Designing a nanobody against UPF0122 protein AXF17_08680

This site on UPF0122 protein AXF17_08680, from Eubacteriales, poses a mixed chemical problem: oily and aromatic side chains lie among acidic ones, and a binder must cover the former without stranding the latter away from water. Nothing here is measured in a lab; structures and outcomes alike are computed.

Target: MKENINNVEYTSLMYDFYGSLLDDNKREIMDLYHEDNLSLTEIAEELGLSRQGVHYVLKKAEGSLEKYEAALGLVAEWKSNNVLISEADNLLESMSSVDDVEELREALSKMNKFMHKALDL

Starting nanobody: EVQLVESGGGLVQPGGSLRLSCAASGRTSDVNAMGWYRQAPGKGRELVAGISGRRGRTGYADSVKGRFTISRDNAKNTLYLQMNSLRPEDTAVYYCAFLKRGYGSDYPSNYAYWGQGTLVTVSS

Predicted starting complex, target first:
């Protein structure tokens, strides 16, 4: 359950990962909405459609993207790896000021754990 | 640059089994995900099963859970779909697709490569 998530922002991310799996009709409207930031009314005017028709196509495309993510999990994996990369970056930065050999060994052990988790070892 | 060829489709009785194969040729490095999709006449293409390229996570549409199994053989560059307990509503053209990571971006943009499809007919 994705409570308190900005639905537009999350959908745009799924589109980046899975958009090439969508048919051309869905991709055209998704590009206008998420990449070009057009409103539903503006898209309807651009394509000669009703606003309700544009909304219907967006909802169908979003449903497909959600099914792809439920099966493949690429967005979730990317977010998890970014957290691990950020933690590794912070650890590397702290190591540059450490003079104690035992502190450095502890930091290297933590770094090894981060790498194994990111590589799923 | 990746070419996909499906095989294993055919006519089978309800309750029967089929095994679909998808052979990949060309460069398959940086494949982020693989999957099977199907399209029945007059309907849109729907996801059946997927497997993530790096971690091997599998996922299934609700309509096939417990009956279908996706697997891969990386040494042969081949994706499989074992279909058991087949029903008439499973009748469709089945397609494999690979999602390959695009280059030149700070985050993944994927290209889909599709096979030409293999027909599965489940009928008495």
């Amino acid at each position: 359950m994705k409570e308190n998530i900005n639905n537009v922002e999350y959908t745009s991310l799924m589109y980046d990962f899975y958009g090439s799996l969508l048919d051309d009709n869905k991709r055209e409207i998704m590009d206008l909405y998420h990449e070009d930031n057009l409103s539903l009314t503006e898209i309807a005017e651009e394509l000669g459609l009703s606003r309700q028709g544009v909304h219907y196509v967006l909802k169908k495309a979003e449903g497909s993207l959600e099914k792809y993510e439920a099966a493949l999990g690429l967005v979730a994996e990317w977010k998890s790896n970014n957290v691990l990369i950020s933690e590794a970056d912070n650890l590397l930065e702290s190591m540059s000021s450490v003079d104690d050999v035992e502190e450095l060994r502890e930091a290297l052990s933590k770094m090894n754990k981060f790498m194994h988790k990111a590589l799923d070892l | 640059e990746v070419q996909l060829v499906e095989s294993g489709g055919g006519l089978v009785q309800p309750g029967g089994s089929l095994r679909l194969s998808c052979a990949a040729s060309g460069r398959t490095s940086d494949v982020n995900a693989m999957g099977w999709y199907r399209q029945a006449p007059g309907k849109g293409r729907e996801l059946v099963a997927g497997i993530s390229g790096r971690r091997g996570r599998t996922g299934y549409a609700d309509s096939v859970k417990g009956r279908f199994t996706i697997s891969r053989d990386n040494a042969k560059n081949t994706l499989y779909l074992q279909m058991n307990s087949l029903r008439p509503e499973d009748t469709a053209v089945y397609y494999c697709a690979f999602l390959k990571r695009g280059y030149g971006s700070d985050y993944p943009s994927n290209y889909a490569y599709w096979g030409q499809g293999t027909l599965v007919t489940v009928s008495s």

Numbering is sequential along each chain, and all mutations are in the binder.

Mutant 1. Problem: Say we engineer G50Y/R55L/L99W/Y111S into the binder. Gain, loss, or no real change? Solution: A large predicted loss, with no reliable pose. Leucine cannot form R55's salt bridges to target E77 and D120. Larger rings may also crowd target L72 at position 50 and target Y18 and L21 at 99. The start remains the running best.

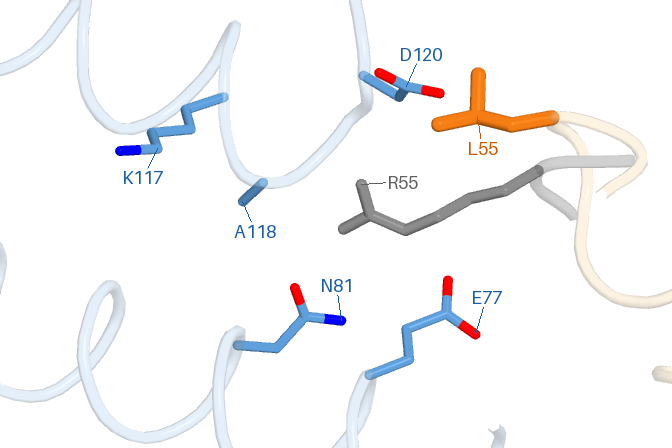
R55L, laid onto the earlier pose, near target E77 and D120, with the old side chain gray, the new orange and target residues blue. Only one of the repeated predictions is pictured each time, with dashes for its possible hydrogen bonds; the text follows the consensus of the predictions, so the two can differ.

Mutant 2. Problem: Will the target be bound less tightly after N32T/S52T/R54L/S109D? Solution: Yes, far less tightly in the prediction, and no convincing complex forms. All four original residues only graze the target, so their contacts explain little. Binder D109 might be repelled by target D16.

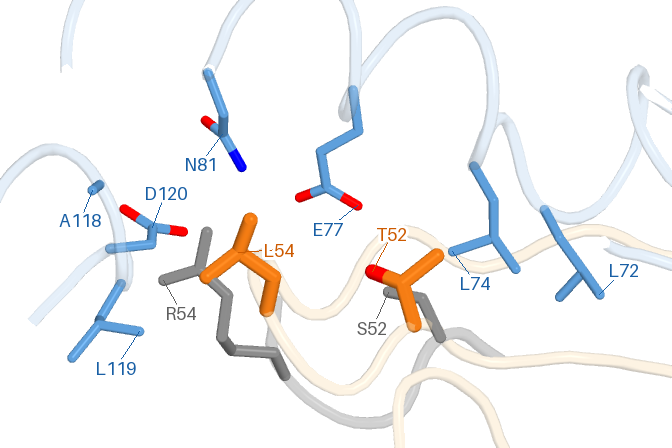
R54L and S52T with target L72, L74, E77 and L119.

Mutant 3. Problem: Would D106S/N110F bind more weakly than the running best, or more strongly? Solution: More strongly, by prediction. Binder F110 trades asparagine's hydrogen bond to the target F17 backbone for packing on F17, and keeps its backbone bond to target S20. Burying an aromatic ring plausibly helps, though removing the charge at 106 may contribute. Binder S52 gains a hold on target L72, while binder R55 loses target E77. Both mutations carry forward.

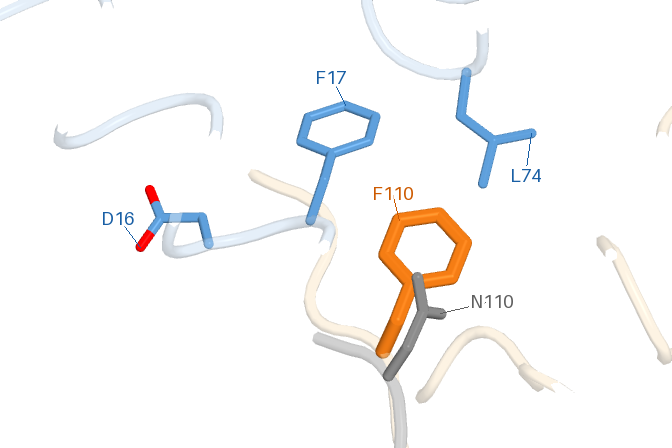
N110F with target D16, F17 and L74.

Mutant 4. Problem: Say we introduce R54Y/P108N. Gain, loss, or no real change? Solution: A predicted loss. Binder Y54 preserves arginine's contacts with target L119 and D120. Polar N108, however, gives up proline's packing on target F17 and W78, making it the likelier cause.

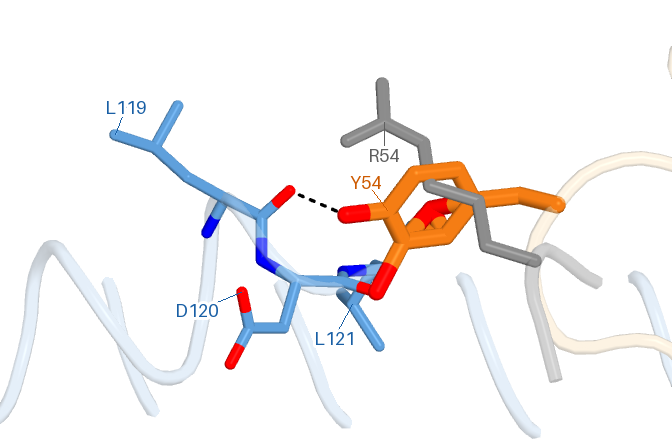
R54Y with target L119, D120 and L121.

Mutant 5. Problem: Will the target be held less tightly after R55Y/R101A/S109A/F110D? Solution: Yes, much less tightly, as modelled. Binder Y55 finds new packing on target E77 and L121 but loses the salt bridge to target D120. Binder D110 abandons target F17 and S20; a carboxylate probably suits that aromatic patch poorly.

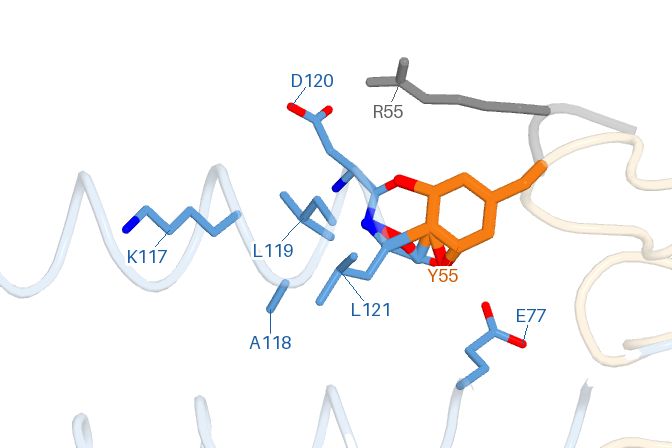
R55Y with target E77, D120 and L121.

Mutant 6. Problem: Would G53D/R55Y/L99A/F110I bind more weakly or more strongly? Solution: Far more weakly, the prediction suggests, with no dependable pose. Alanine at 99 may leave a gap against target Y18 and L21, isoleucine removes the ring beside target F17, and binder D53 brings an acid near target E77. Their effects cannot be separated.

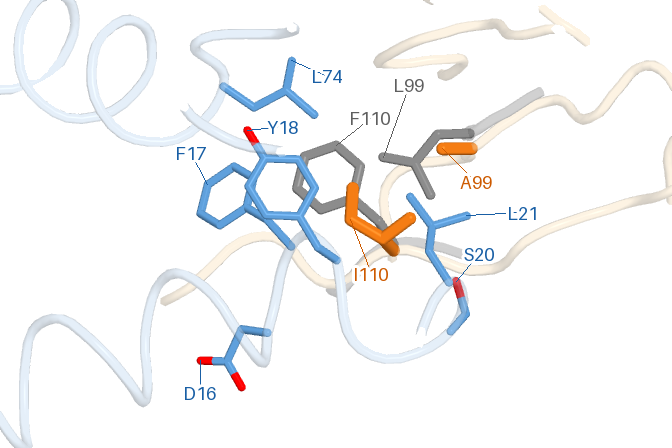
F110I and L99A with target F17, Y18 and L21.

Mutant 7. Problem: Suppose we make N32A/T58I/K100V/Y103P. Gain, loss, or no real change? Solution: A predicted gain, which the mutated residues' contacts do not explain. Positions 32 and 58 still just brush the target, and 100 and 103 make no lasting contact. Perhaps the loops settle differently: binder S52 now rests against target L74, and the binder R54 backbone hydrogen-bonds to target E77. This becomes the running best.

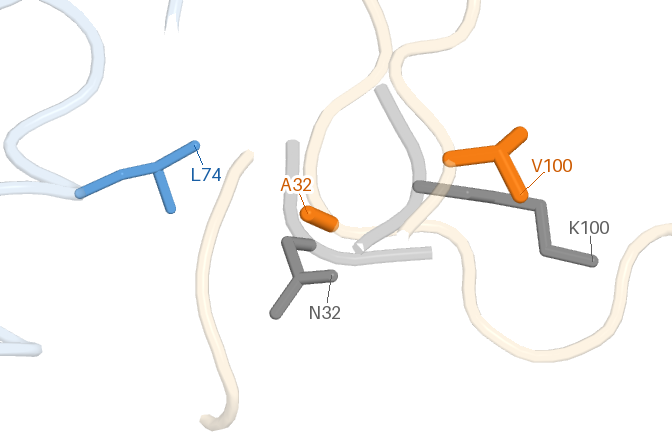
N32A and K100V with target L74.

Mutant 8. Problem: Will binding be looser after R54A/R55H/G59T/L99F? Solution: Yes, much looser by computation, and no trustworthy pose emerges. Both arginines reaching toward the target's tail, from A118 to L121, are shortened. Meanwhile, a rigid ring at 99 may fit target Y18 and L21 less well than leucine.

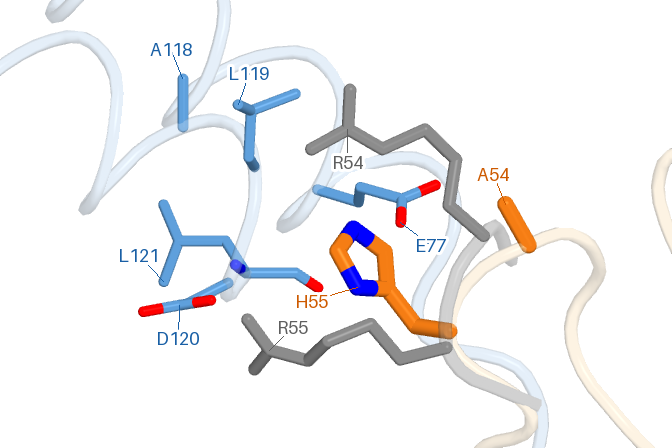
R55H and R54A, laid onto the earlier pose, with target E77, A118, D120 and L121.

Mutant 9. Problem: Would A33S/I51E/R54L/Y107R bind more weakly or more strongly? Solution: Probably neither; the predictions are roughly equal. Binder R107 replaces tyrosine's hydrogen bond to target D16 with a salt bridge and also engages target S12 and L13. Binder L54 keeps the backbone bond to target E77, which needs no particular side chain. Binder S33 loosens on target L72, so gains and losses may cancel. The running best stands.

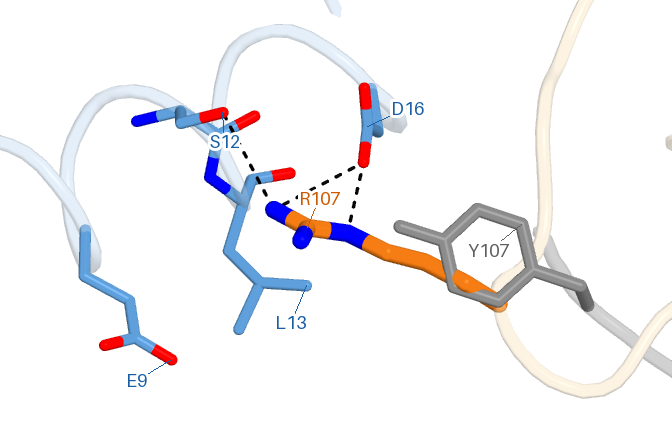
Y107R with target S12, L13 and D16.

Mutant 10. Problem: Say we build in R57V/S106F. Gain, loss, or no real change? Solution: A computed loss. Binder R57 hydrogen-bonds to the backbone of target A70 and A71 and lies against target L72; short, nonpolar valine does neither. Position 106 only skims target W78 either way, so the missing arginine is the likelier explanation.

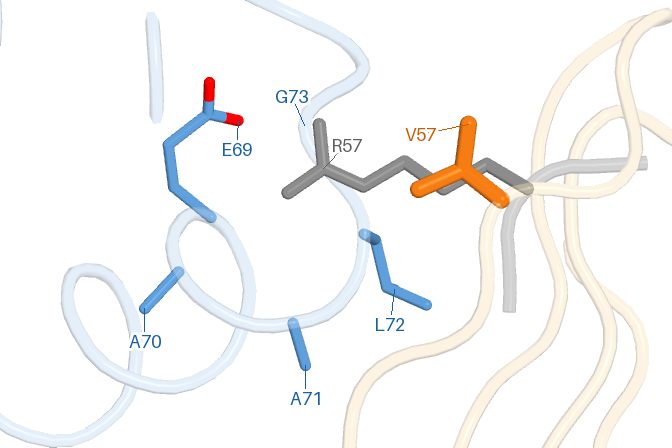
R57V with target A70, A71 and L72.

Mutant 11. Problem: Will the target be bound less tightly after G53A/R55D? Solution: No, about equally tightly in the model. Binder D55 drops arginine's contacts with target D120 and L121, and binder S52 lets go of target L72 and L74. Binder R54 gains a salt bridge to target E77, which may compensate. R55 thus looks replaceable here, though neither mutation is kept.

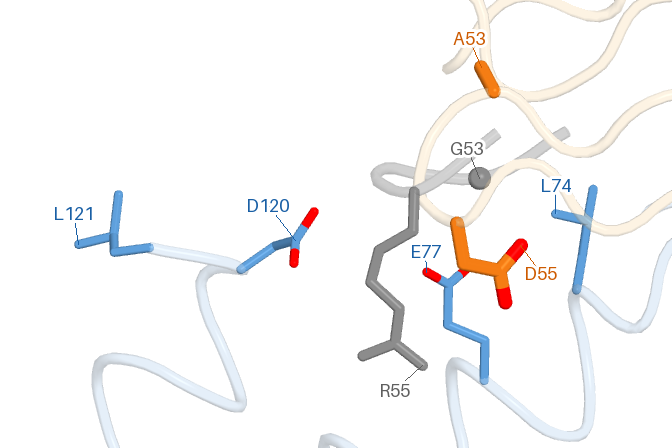
R55D and G53A with target L74, E77, D120 and L121.

Mutant 12. Problem: Would I51A/R54M/R57Q/A112F bind more weakly or more strongly? Solution: Much more weakly, as predicted, with no credible pose. Binder A112 sits snugly against target S20 and L21, where phenylalanine may not fit. Glutamine at 57 may also fall short of the target backbone that arginine reaches.

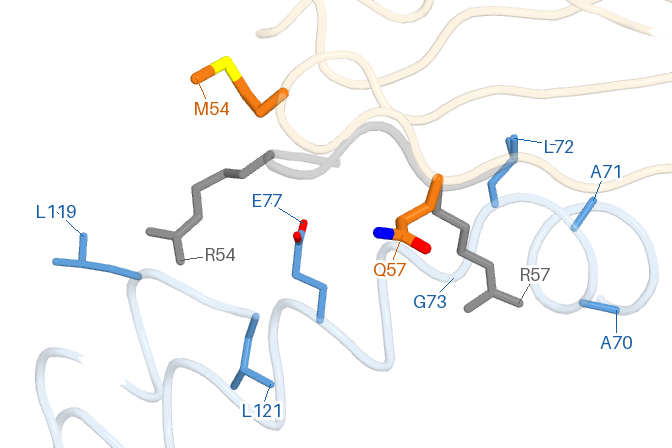
R57Q and R54M, laid onto the earlier pose, with target A70, A71, L72 and E77.

Mutant 13. Problem: Say we try S52V/F110R. Gain, loss, or no real change? Solution: A large predicted loss. Binder V52 lacks the hydroxyl that bonds to the target L72 backbone, and binder R45 loses its salt bridge to target D23. Binder R110 still contacts target F17 and S20, but placing a charge against that ring may be costly.

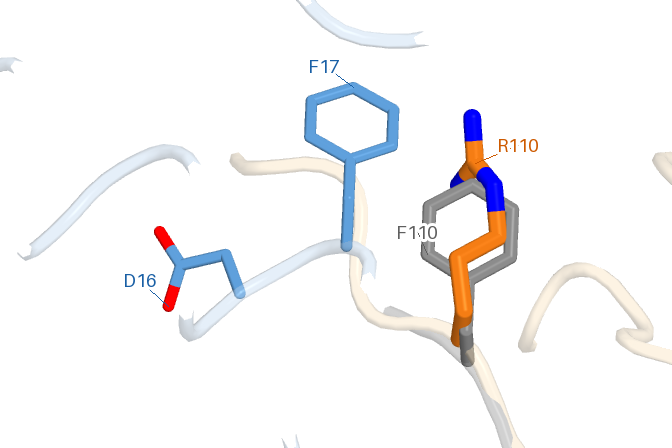
F110R with target D16 and F17.

Mutant 14. Problem: Will binding weaken after S52L/R54Y? Solution: Yes, sharply in the prediction, and no pose is reliable. Binder Y54 docks in mutant 4, on an earlier background, so suspicion falls on leucine at 52, which may be too bulky beside target L72 and L74.

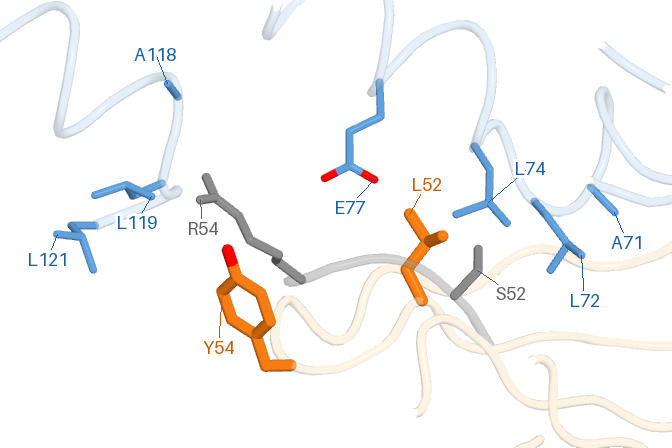
S52L and R54Y with target L72, L74 and E77.

Mutant 15. Problem: Would A97W/L99F/Y107L/F110W bind more weakly or more strongly? Solution: More weakly, as computed. The new rings add packing on target L21, L72 and L74, yet binder Y37 loses target L21 and Y68, position 99 loses target Y18, and binder L107 cannot hydrogen-bond to target D16. The extra bulk seems to displace existing contacts.

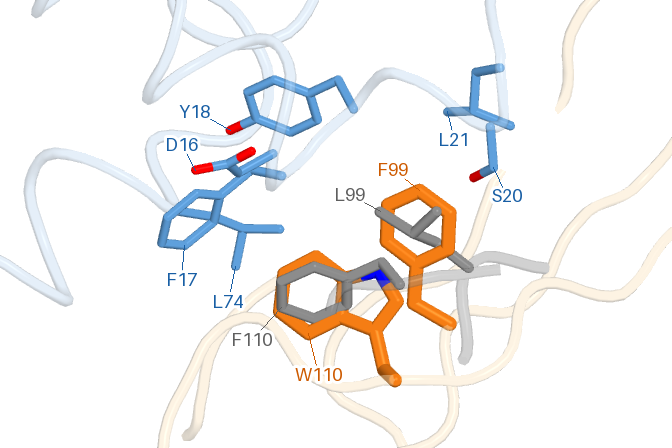
L99F and F110W with target F17, Y18, L21 and L74.

The overall best is mutant 7, carrying N32A/T58I/K100V/Y103P/D106S/N110F. It is predicted to bind far better than the start, with moderate confidence in the interface.

Final nanobody: EVQLVESGGGLVQPGGSLRLSCAASGRTSDVAAMGWYRQAPGKGRELVAGISGRRGRIGYADSVKGRFTISRDNAKNTLYLQMNSLRPEDTAVYYCAFLVRGPGSSYPSFYAYWGQGTLVTVSS

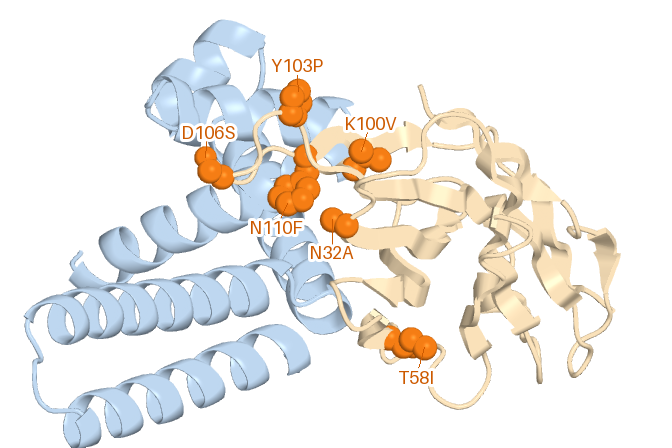
The final complex, target pale blue and binder pale orange, with side chains that differ from the start as orange spheres.

What does this target want? The predictions favor closely fitted nonpolar cover: binder F110 and P108 on target F17, binder L99 on target Y18 and L21, and binder Y37, L47 and W114 around target L21 and Y68. Around that core, they favor a small serine at binder 52, arginine at 57 for the target backbone at A70 and A71, and a hydrogen-bond donor at 107 for target D16. Binder 54 and 55 appear more forgiving. The predictions discourage charge at 110, resizing 99, and bulk at 52 or 112, although each of these lessons rests on mutations made in combination.